# Varying a nanobody against S-adenosylmethionine decarboxylase proenzyme

We begin with a 122-residue nanobody lying across the β-strands of its target, S-adenosylmethionine decarboxylase proenzyme. All three of its binding loops, the CDRs, touch that surface, and so does part of its framework.

The starting design: ELQLVESGGGLVQAGGSLTVSCAASGRSYSILIMAWSRQAPGKERELVAGIFYDGTTLYADTVKGRFTISRDNAKNTLYLQMNSLKPEDTAMYYCAAWARRAGPGGEWKKYWGQGTQVTVSG

The target: MPWGKLAIINLYECYPDYLRDKKKIKKFIRELYKNINMNKVGKTIIKRFGKGPLRGYSAMQFIKTSSITAHFDEENNRAFIDIFSCKKFNEKRAEQFSKDFFKAKKSKIKILDRE

This is the structural model for those sequences.
Amino acid sequence: MPWGKLAIINLYECYPDYLRDKKKIKKFIRELYKNINMNKVGKTIIKRFGKGPLRGYSAMQFIKTSSITAHFDEENNRAFIDIFSCKKFNEKRAEQFSKDFFKAKKSKIKILDRE
Amino acid sequence: ELQLVESGGGLVQAGGSLTVSCAASGRSYSILIMAWSRQAPGKERELVAGIFYDGTTLYADTVKGRFTISRDNAKNTLYLQMNSLKPEDTAMYYCAAWARRAGPGGEWKKYWGQGTQVTVSG
Repeated sequence: MPWGKLAIINLYECYPDYLRDKKKIKKFIRELYKNINMNKVGKTIIKRFGKGPLRGYSAMQFIKTSSITAHFDEENNRAFIDIFSCKKFNEKRAEQFSKDFFKAKKSKIKILDRE
Repeated sequence: ELQLVESGGGLVQAGGSLTVSCAASGRSYSILIMAWSRQAPGKERELVAGIFYDGTTLYADTVKGRFTISRDNAKNTLYLQMNSLKPEDTAMYYCAAWARRAGPGGEWKKYWGQGTQVTVSG
């Protein structure tokens, strides 16, 4: 039974310095949830994990009816942004903002209904 | 694909305790974040608690101090110990994981379990 929407935004060929900068990532998450008119719950959690090909930041932001999770792949300069929401939001705006923020040359978006 | 199976739900009196668990199975995945969400009838799903691979935890304000999330990375099993349960904790509890398949070109995906029911009476 569908009761939410998942937007999966993948960014490719991102500017490498931004993917490795905790302050930039924190700013990105803040601007992202504001751009889609959502209210955060608690602090943004950002941790750098992995070794070798898995090395990179992971971020999670709880939102009252939603969540934002992001993973930043330092080896291949990719970002994977997951927006889950029980409320409508502008997915194309989220994709374009994310692409612009990380100066990615290419982005992809996939929309899935949560069942 | 990565599969998540919750268990341990049931009926418990207000003030009581219950532990739910979530077993993750699948070869060649790195699981960096696991979480519990819940959904009561007629309400939106809400995130309850999250845990990173290194053990760093995050809790919703409504459960802070009463619930404890933990994970056993060797077994890829997630736990939620729920103490001082209230009728408003009654919900279907869902396990989630953010994981990447090993190998070139692997992408991060979110996986969900099918849920386990917790009912708090009184």

Numbering runs sequentially along each chain, without an antibody scheme. From CDR2, the binder's F52 rests on target I45, F49 and M60, while binder D54 forms a salt bridge with target K47. From CDR3, W98 hydrogen-bonds to target T69, and W108 lies against target H71 and F80. CDR1 adds L32 and I33, which meet target F49 and H71 respectively.

Nothing here is measured: the complexes are predicted, and each effect on binding is computed from them. We compare every trial with the baseline, the best design up to that point.

## Trial 1: F52Y

With F52Y in CDR2, the nanobody is predicted to bind more weakly. The phenylalanine sits on a hydrophobic patch formed by target I45, F49 and M60, and tyrosine adds a hydroxyl that may be costly to bury there. That is only an inference, because the variant cannot be placed reliably on the target. The starting design remains the baseline.

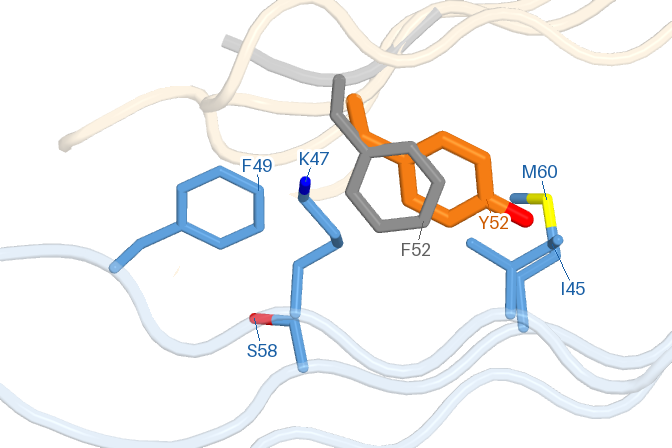
F52Y is overlaid on the baseline pose near target I45, F49 and M60, with the old side chain gray, the new one orange and target residues blue. These views use one predicted model apiece and draw its polar contacts as dashes; a bond that most other predictions lack is treated as absent in the text.

## Trial 2: F52H and L58I

Two CDR2 mutations, F52H and L58I, together come out behind in the prediction. In the baseline, binder L58 leans on target I45 and F62, beside the patch that F52 covers. Histidine is smaller and more polar than phenylalanine, so it plausibly suits that patch less well. But the pose is again uncertain, and we cannot separate the two effects. We keep neither.

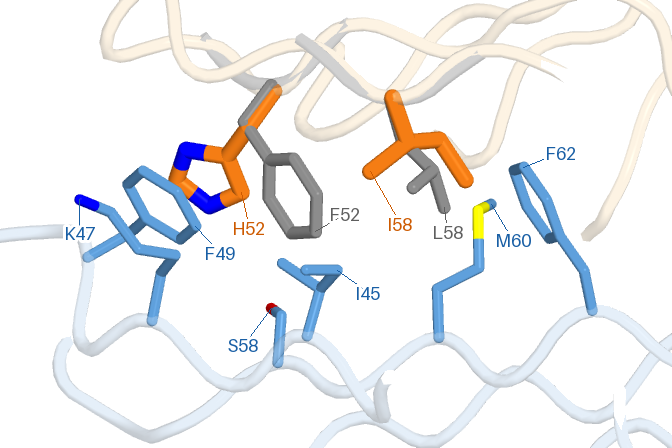
F52H and L58I are overlaid on the baseline pose, beside target I45, F49, M60 and F62.

## Trial 3: W98S

Moving to CDR3, W98S is predicted to bind far more tightly. The tryptophan touches target T69 and hydrogen-bonds to it, whereas the serine does both with target H71. Elsewhere, binder K110 takes up a hydrogen bond to T69, and framework R45 gains contact with target F84.

A reasonable reading is that the bulky ring crowds this polar spot, while a small hydroxyl side chain finds a partner and lets its neighbours settle. W98S enters the baseline.

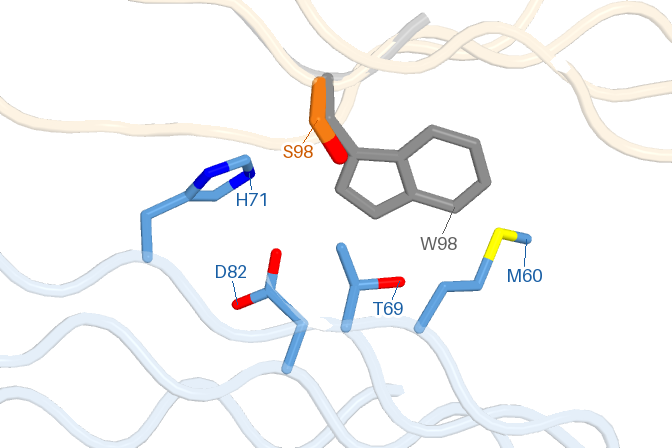
W98S is shown with target M60, T69, H71 and D82.

## Trial 4: L32A

In CDR1, L32A comes out ahead in the prediction. Leucine reaches target F49, S58 and H71, and alanine retains only F49. The contacts alone do not explain a gain, though a large hydrophobic side chain may fit awkwardly beside the polar S58 and H71. We carry L32A forward along with W98S.

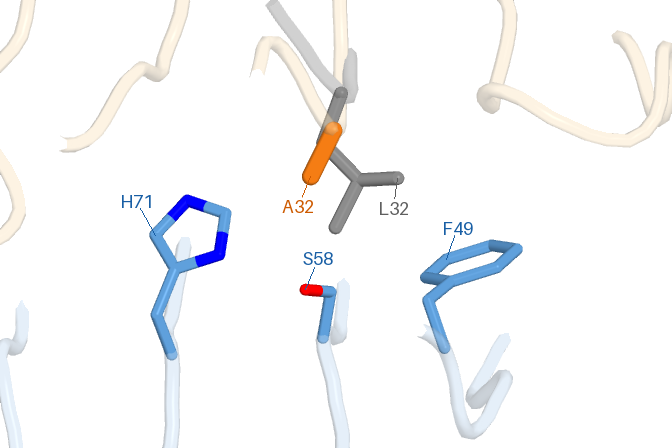
L32A appears beside target F49, S58 and H71.

## Trial 5: L58R

Back in CDR2, L58R leaves predicted binding about the same. The leucine now lies against target I45, M60 and F62. Arginine keeps I45 and F62, as its long hydrocarbon stem allows, and adds a hydrogen bond to the backbone of target K43. It gives up M60, however, and binder W112 loses target L6. These changes may offset one another, and the baseline keeps leucine.

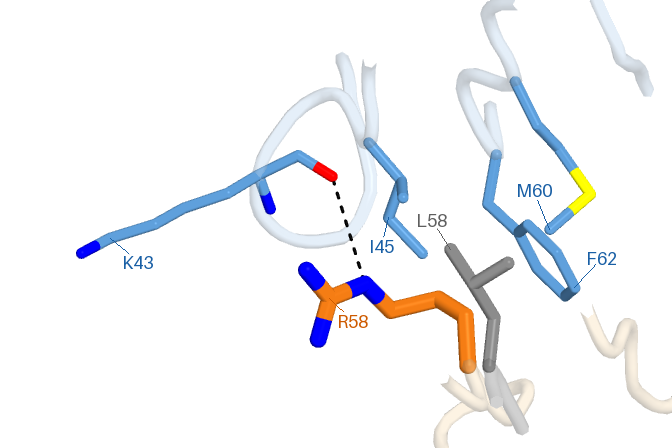
L58R is shown among target K43, I45, M60 and F62.

## Trial 6: Y59F

Next door, Y59F comes out roughly level in the prediction. With or without its hydroxyl, this CDR2 ring only grazes target F62, so the hydroxyl seems to contribute little to the interface. Binder L58 loses its contact with target M60 at no evident cost. The baseline stands.

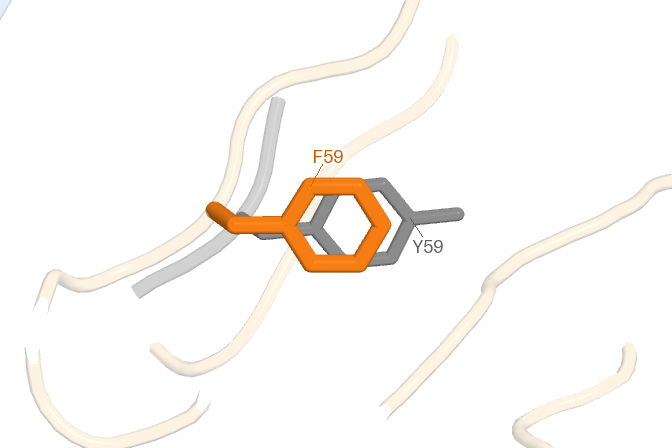
Y59F is shown with no target residue close enough to be drawn.

## Trial 7: L58N and K110L

Pairing L58N in CDR2 with K110L in CDR3 makes little difference to predicted binding. Asparagine holds on to target I45 but lets go of M60 and F62. At binder position 110, lysine's hydrogen bond to target T69 gives way to a hydrophobic contact between leucine and target L6. Both mutations could be neutral, or one could mask the other. Neither goes forward.

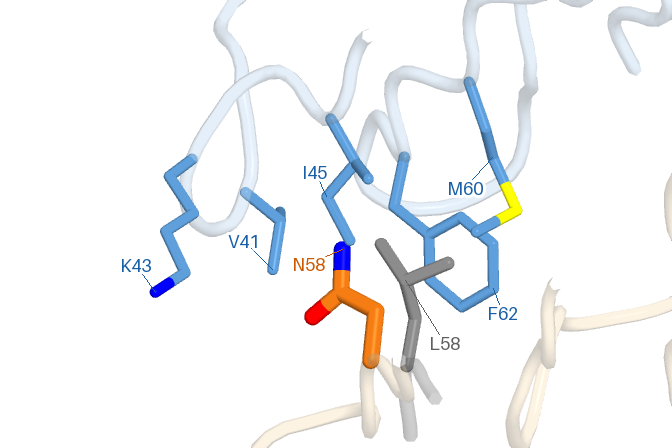
L58N is shown with target V41, K43, I45, M60 and F62.

## Trial 8: A102T

The CDR3 variant A102T is predicted to bind more tightly. Alanine makes no consistent contact with the target, while threonine reaches L54 in a target loop. Its branched side chain carries a methyl group as well as a hydroxyl, so it can offer a leucine some nonpolar surface. That new contact probably accounts for the gain, even though binder W112 loses target L6. A102T joins W98S and L32A in the baseline.

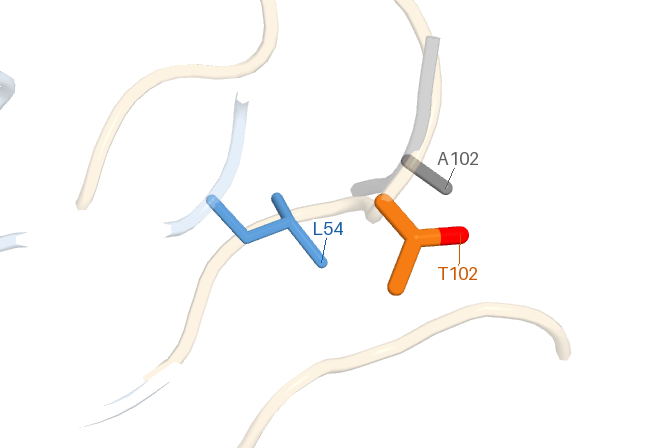
A102T appears next to target L54.

## Trial 9: L58Y and Y59F

With L58Y and Y59F together in CDR2, predicted binding hardly moves. The tyrosine at 58 adds target M60 to the I45 and F62 that leucine touches in this baseline, and position 59 still just brushes F62. Nearby contacts reshuffle: binder L47 trades target S67 for M60, binder I33 loses M60, and binder W112 loses target F84. The larger ring brings no net benefit in this pair, so we leave both mutations aside.

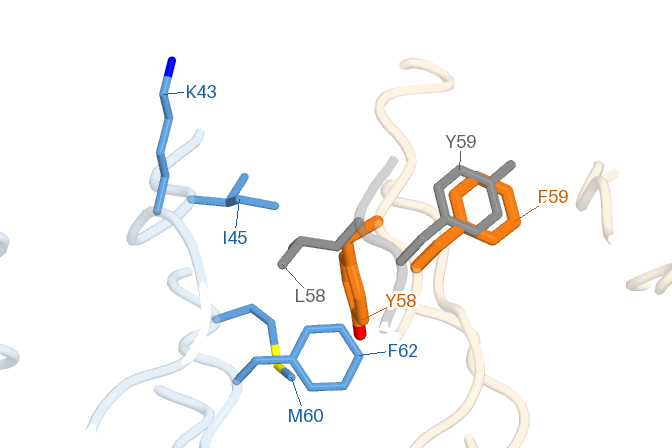
L58Y and Y59F are shown near target K43, I45, M60 and F62.

## Trial 10: L58M

L58M is predicted to bind about as tightly as the baseline. The flexible methionine preserves leucine's contacts with target I45 and F62 and extends to M60, while binder W112 again loses target F84. An extra hydrophobic contact need not improve the interface as a whole. Leucine stays.

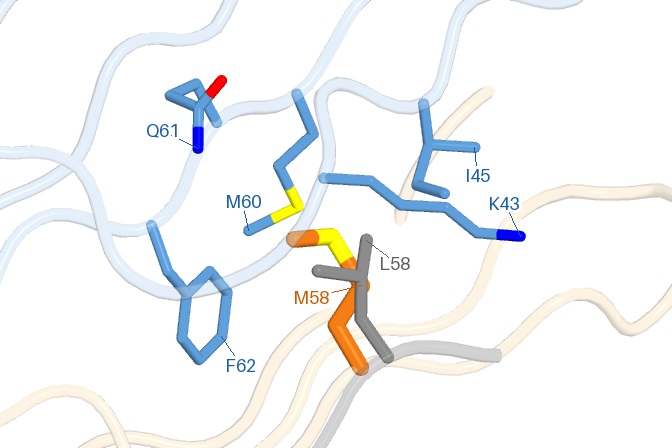
L58M sits among target K43, I45, M60, Q61 and F62.

## Trial 11: L58A

Shortening the same side chain, L58A also comes out about even in the prediction. Alanine touches target F62 but no longer reaches I45, and binder W112 parts from target F84. Since arginine, methionine and alanine each perform much like leucine, we can infer that the target asks little of this position. The baseline is unchanged.

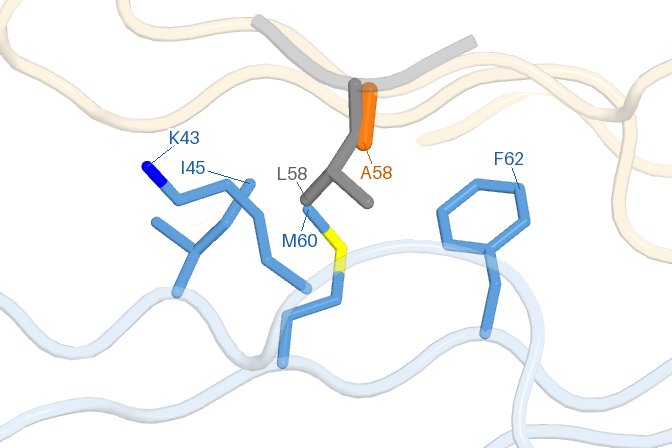
L58A is shown with target K43, I45, M60 and F62.

## Trial 12: E107I

In CDR3, E107I has no clear effect on predicted binding. Glutamate hydrogen-bonds to target Y12 and rests against target F80. Isoleucine cannot make that bond but keeps the F80 contact. Either the bond is worth little, or a nonpolar side chain beside the aromatic ring makes up for it. We stay with glutamate.

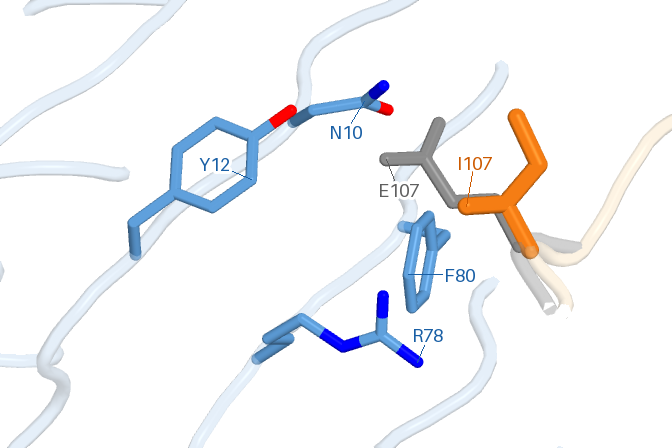
E107I appears with target N10, Y12, R78 and F80.

## Trial 13: Y53H and R100Y

The variant combining Y53H in CDR2 and R100Y in CDR3 is predicted to bind more weakly. Both positions keep their partners, 53 with target F49 and 100 with target L54. Removing the arginine even takes a positive charge away from target R78, which should ease repulsion.

The losses lie nearby, where binder F52 and D54 both lose contact with F49. A looser fit of CDR2 may be the cause, though we cannot assign it to either mutation. Both are dropped.

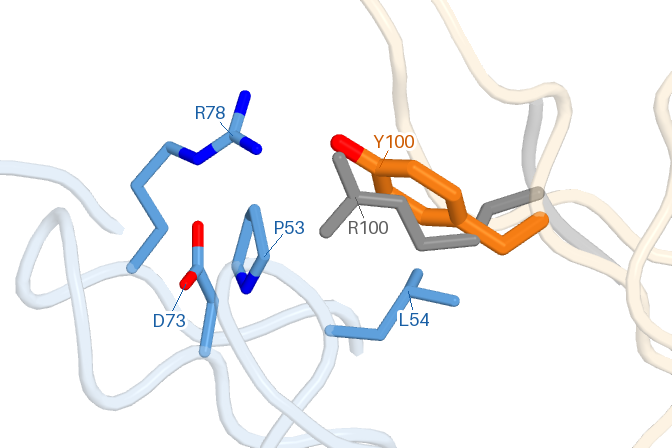
R100Y is shown near target P53, L54, D73 and R78.

## Trial 14: I33W and T56A

I33W in CDR1, together with T56A in CDR2, comes out far behind in the prediction. Isoleucine touches target M60 and H71, whereas the much larger tryptophan meets M60 and T69. Threonine lies against target K47 and hydrogen-bonds to it, but alanine has no hydroxyl and scarcely reaches it.

The surroundings shift too. Binder S30 and A32 gain contact with target F49, and binder Y53 bonds to the backbone of target R48, while binder F52 and D54 lose F49. Added bulk may displace the loops just as CDR2 loses a polar anchor, but neither mutation is tested alone. We retain the baseline.

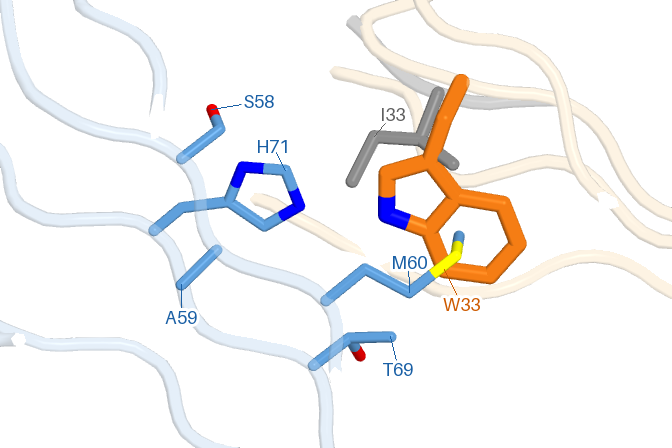
I33W is shown with target S58, A59, M60, T69 and H71.

## Trial 15: F52L and G106S

When F52L in CDR2 accompanies G106S in CDR3, the prediction is for weaker binding. In the baseline, F52 spans target I45, K47, F49, S58, A59 and M60, of which leucine keeps only I45, K47 and M60. Binder position 106 bonds to target R78 through its backbone, whether it is glycine or serine.

Hydrogen bonds from binder T56 to target K47 and from binder S98 to target H71 disappear, and new contacts, including a bond from binder E107 to target N10, apparently do not compensate. The result fits a preference for a flat, nonpolar ring at 52, although G106S may contribute. Neither mutation is kept.

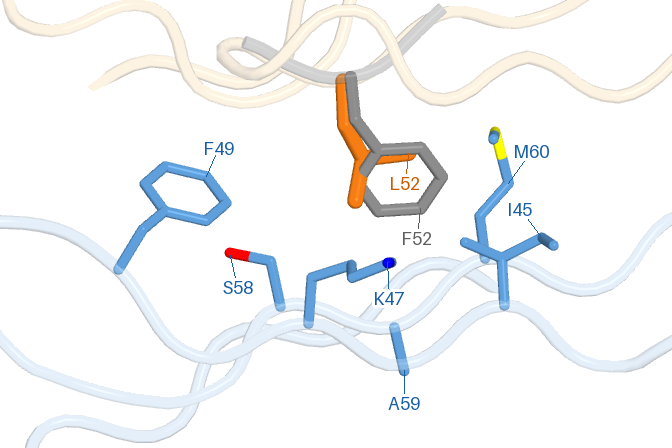
F52L is shown against target I45, K47, F49, S58, A59 and M60.

## Trial 16: A32D and G103T

A32D in CDR1 and G103T in CDR3 put the design ahead in the prediction. Alanine at 32 only skims target F49, S58 and H71. Aspartate settles against F49 and S58 and hydrogen-bonds to S58, whose hydroxyl is a natural partner for a carboxylate. Binder position 103 has no lasting target contact before or after.

The contacts point toward aspartate, but threonine could matter by restricting the shape of CDR3, so the credit belongs to the pair. Both enter the baseline.

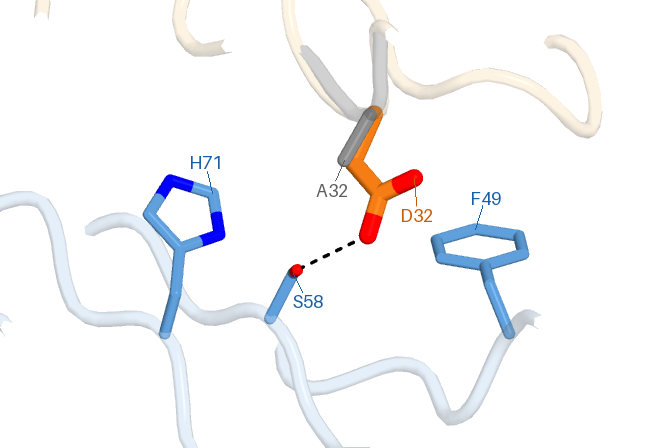
A32D appears beside target F49, S58 and H71.

## The final design: L32D, W98S, A102T and G103T

This last baseline is the best design of the series: ELQLVESGGGLVQAGGSLTVSCAASGRSYSIDIMAWSRQAPGKERELVAGIFYDGTTLYADTVKGRFTISRDNAKNTLYLQMNSLKPEDTAMYYCAASARRTTPGGEWKKYWGQGTQVTVSG

It is predicted to bind far more tightly than the starting design, and its interface is modelled with confidence.

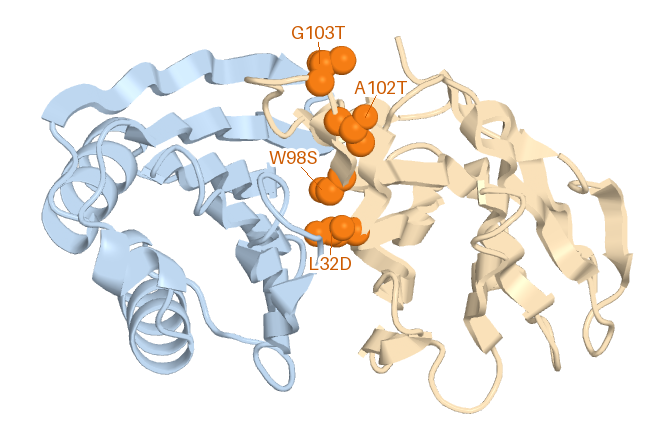
The whole final complex shows the target in pale blue and the binder in pale orange, with side chains that differ from the start as orange spheres.

## What this target wants from a binder

The predictions favor phenylalanine at binder position 52, covering the hydrophobic patch of target I45, F49 and M60. Every variant that replaces it falls behind, though only tyrosine is tried alone. Around it, the best design holds target K47 with binder D54 and T56, and sets binder I33 against target M60 and H71. Binder W108 lies on target H71 and F80 in both the starting and final designs, but its importance is untested.

Beside the target's polar residues, the predictions favor compact side chains that can hydrogen-bond: above all serine at binder position 98, facing target H71, and also aspartate at 32, facing target S58, in company with binder T103. They also favor threonine at 102, large enough to reach target L54. Binder positions 58, 59 and 107 tolerate the substitutions tried without a predicted gain.

What the predictions suggest avoiding is bulk at 98, leucine at 32, and combinations that draw binder F52 and D54 away from target F49, such as I33W with T56A or Y53H with R100Y.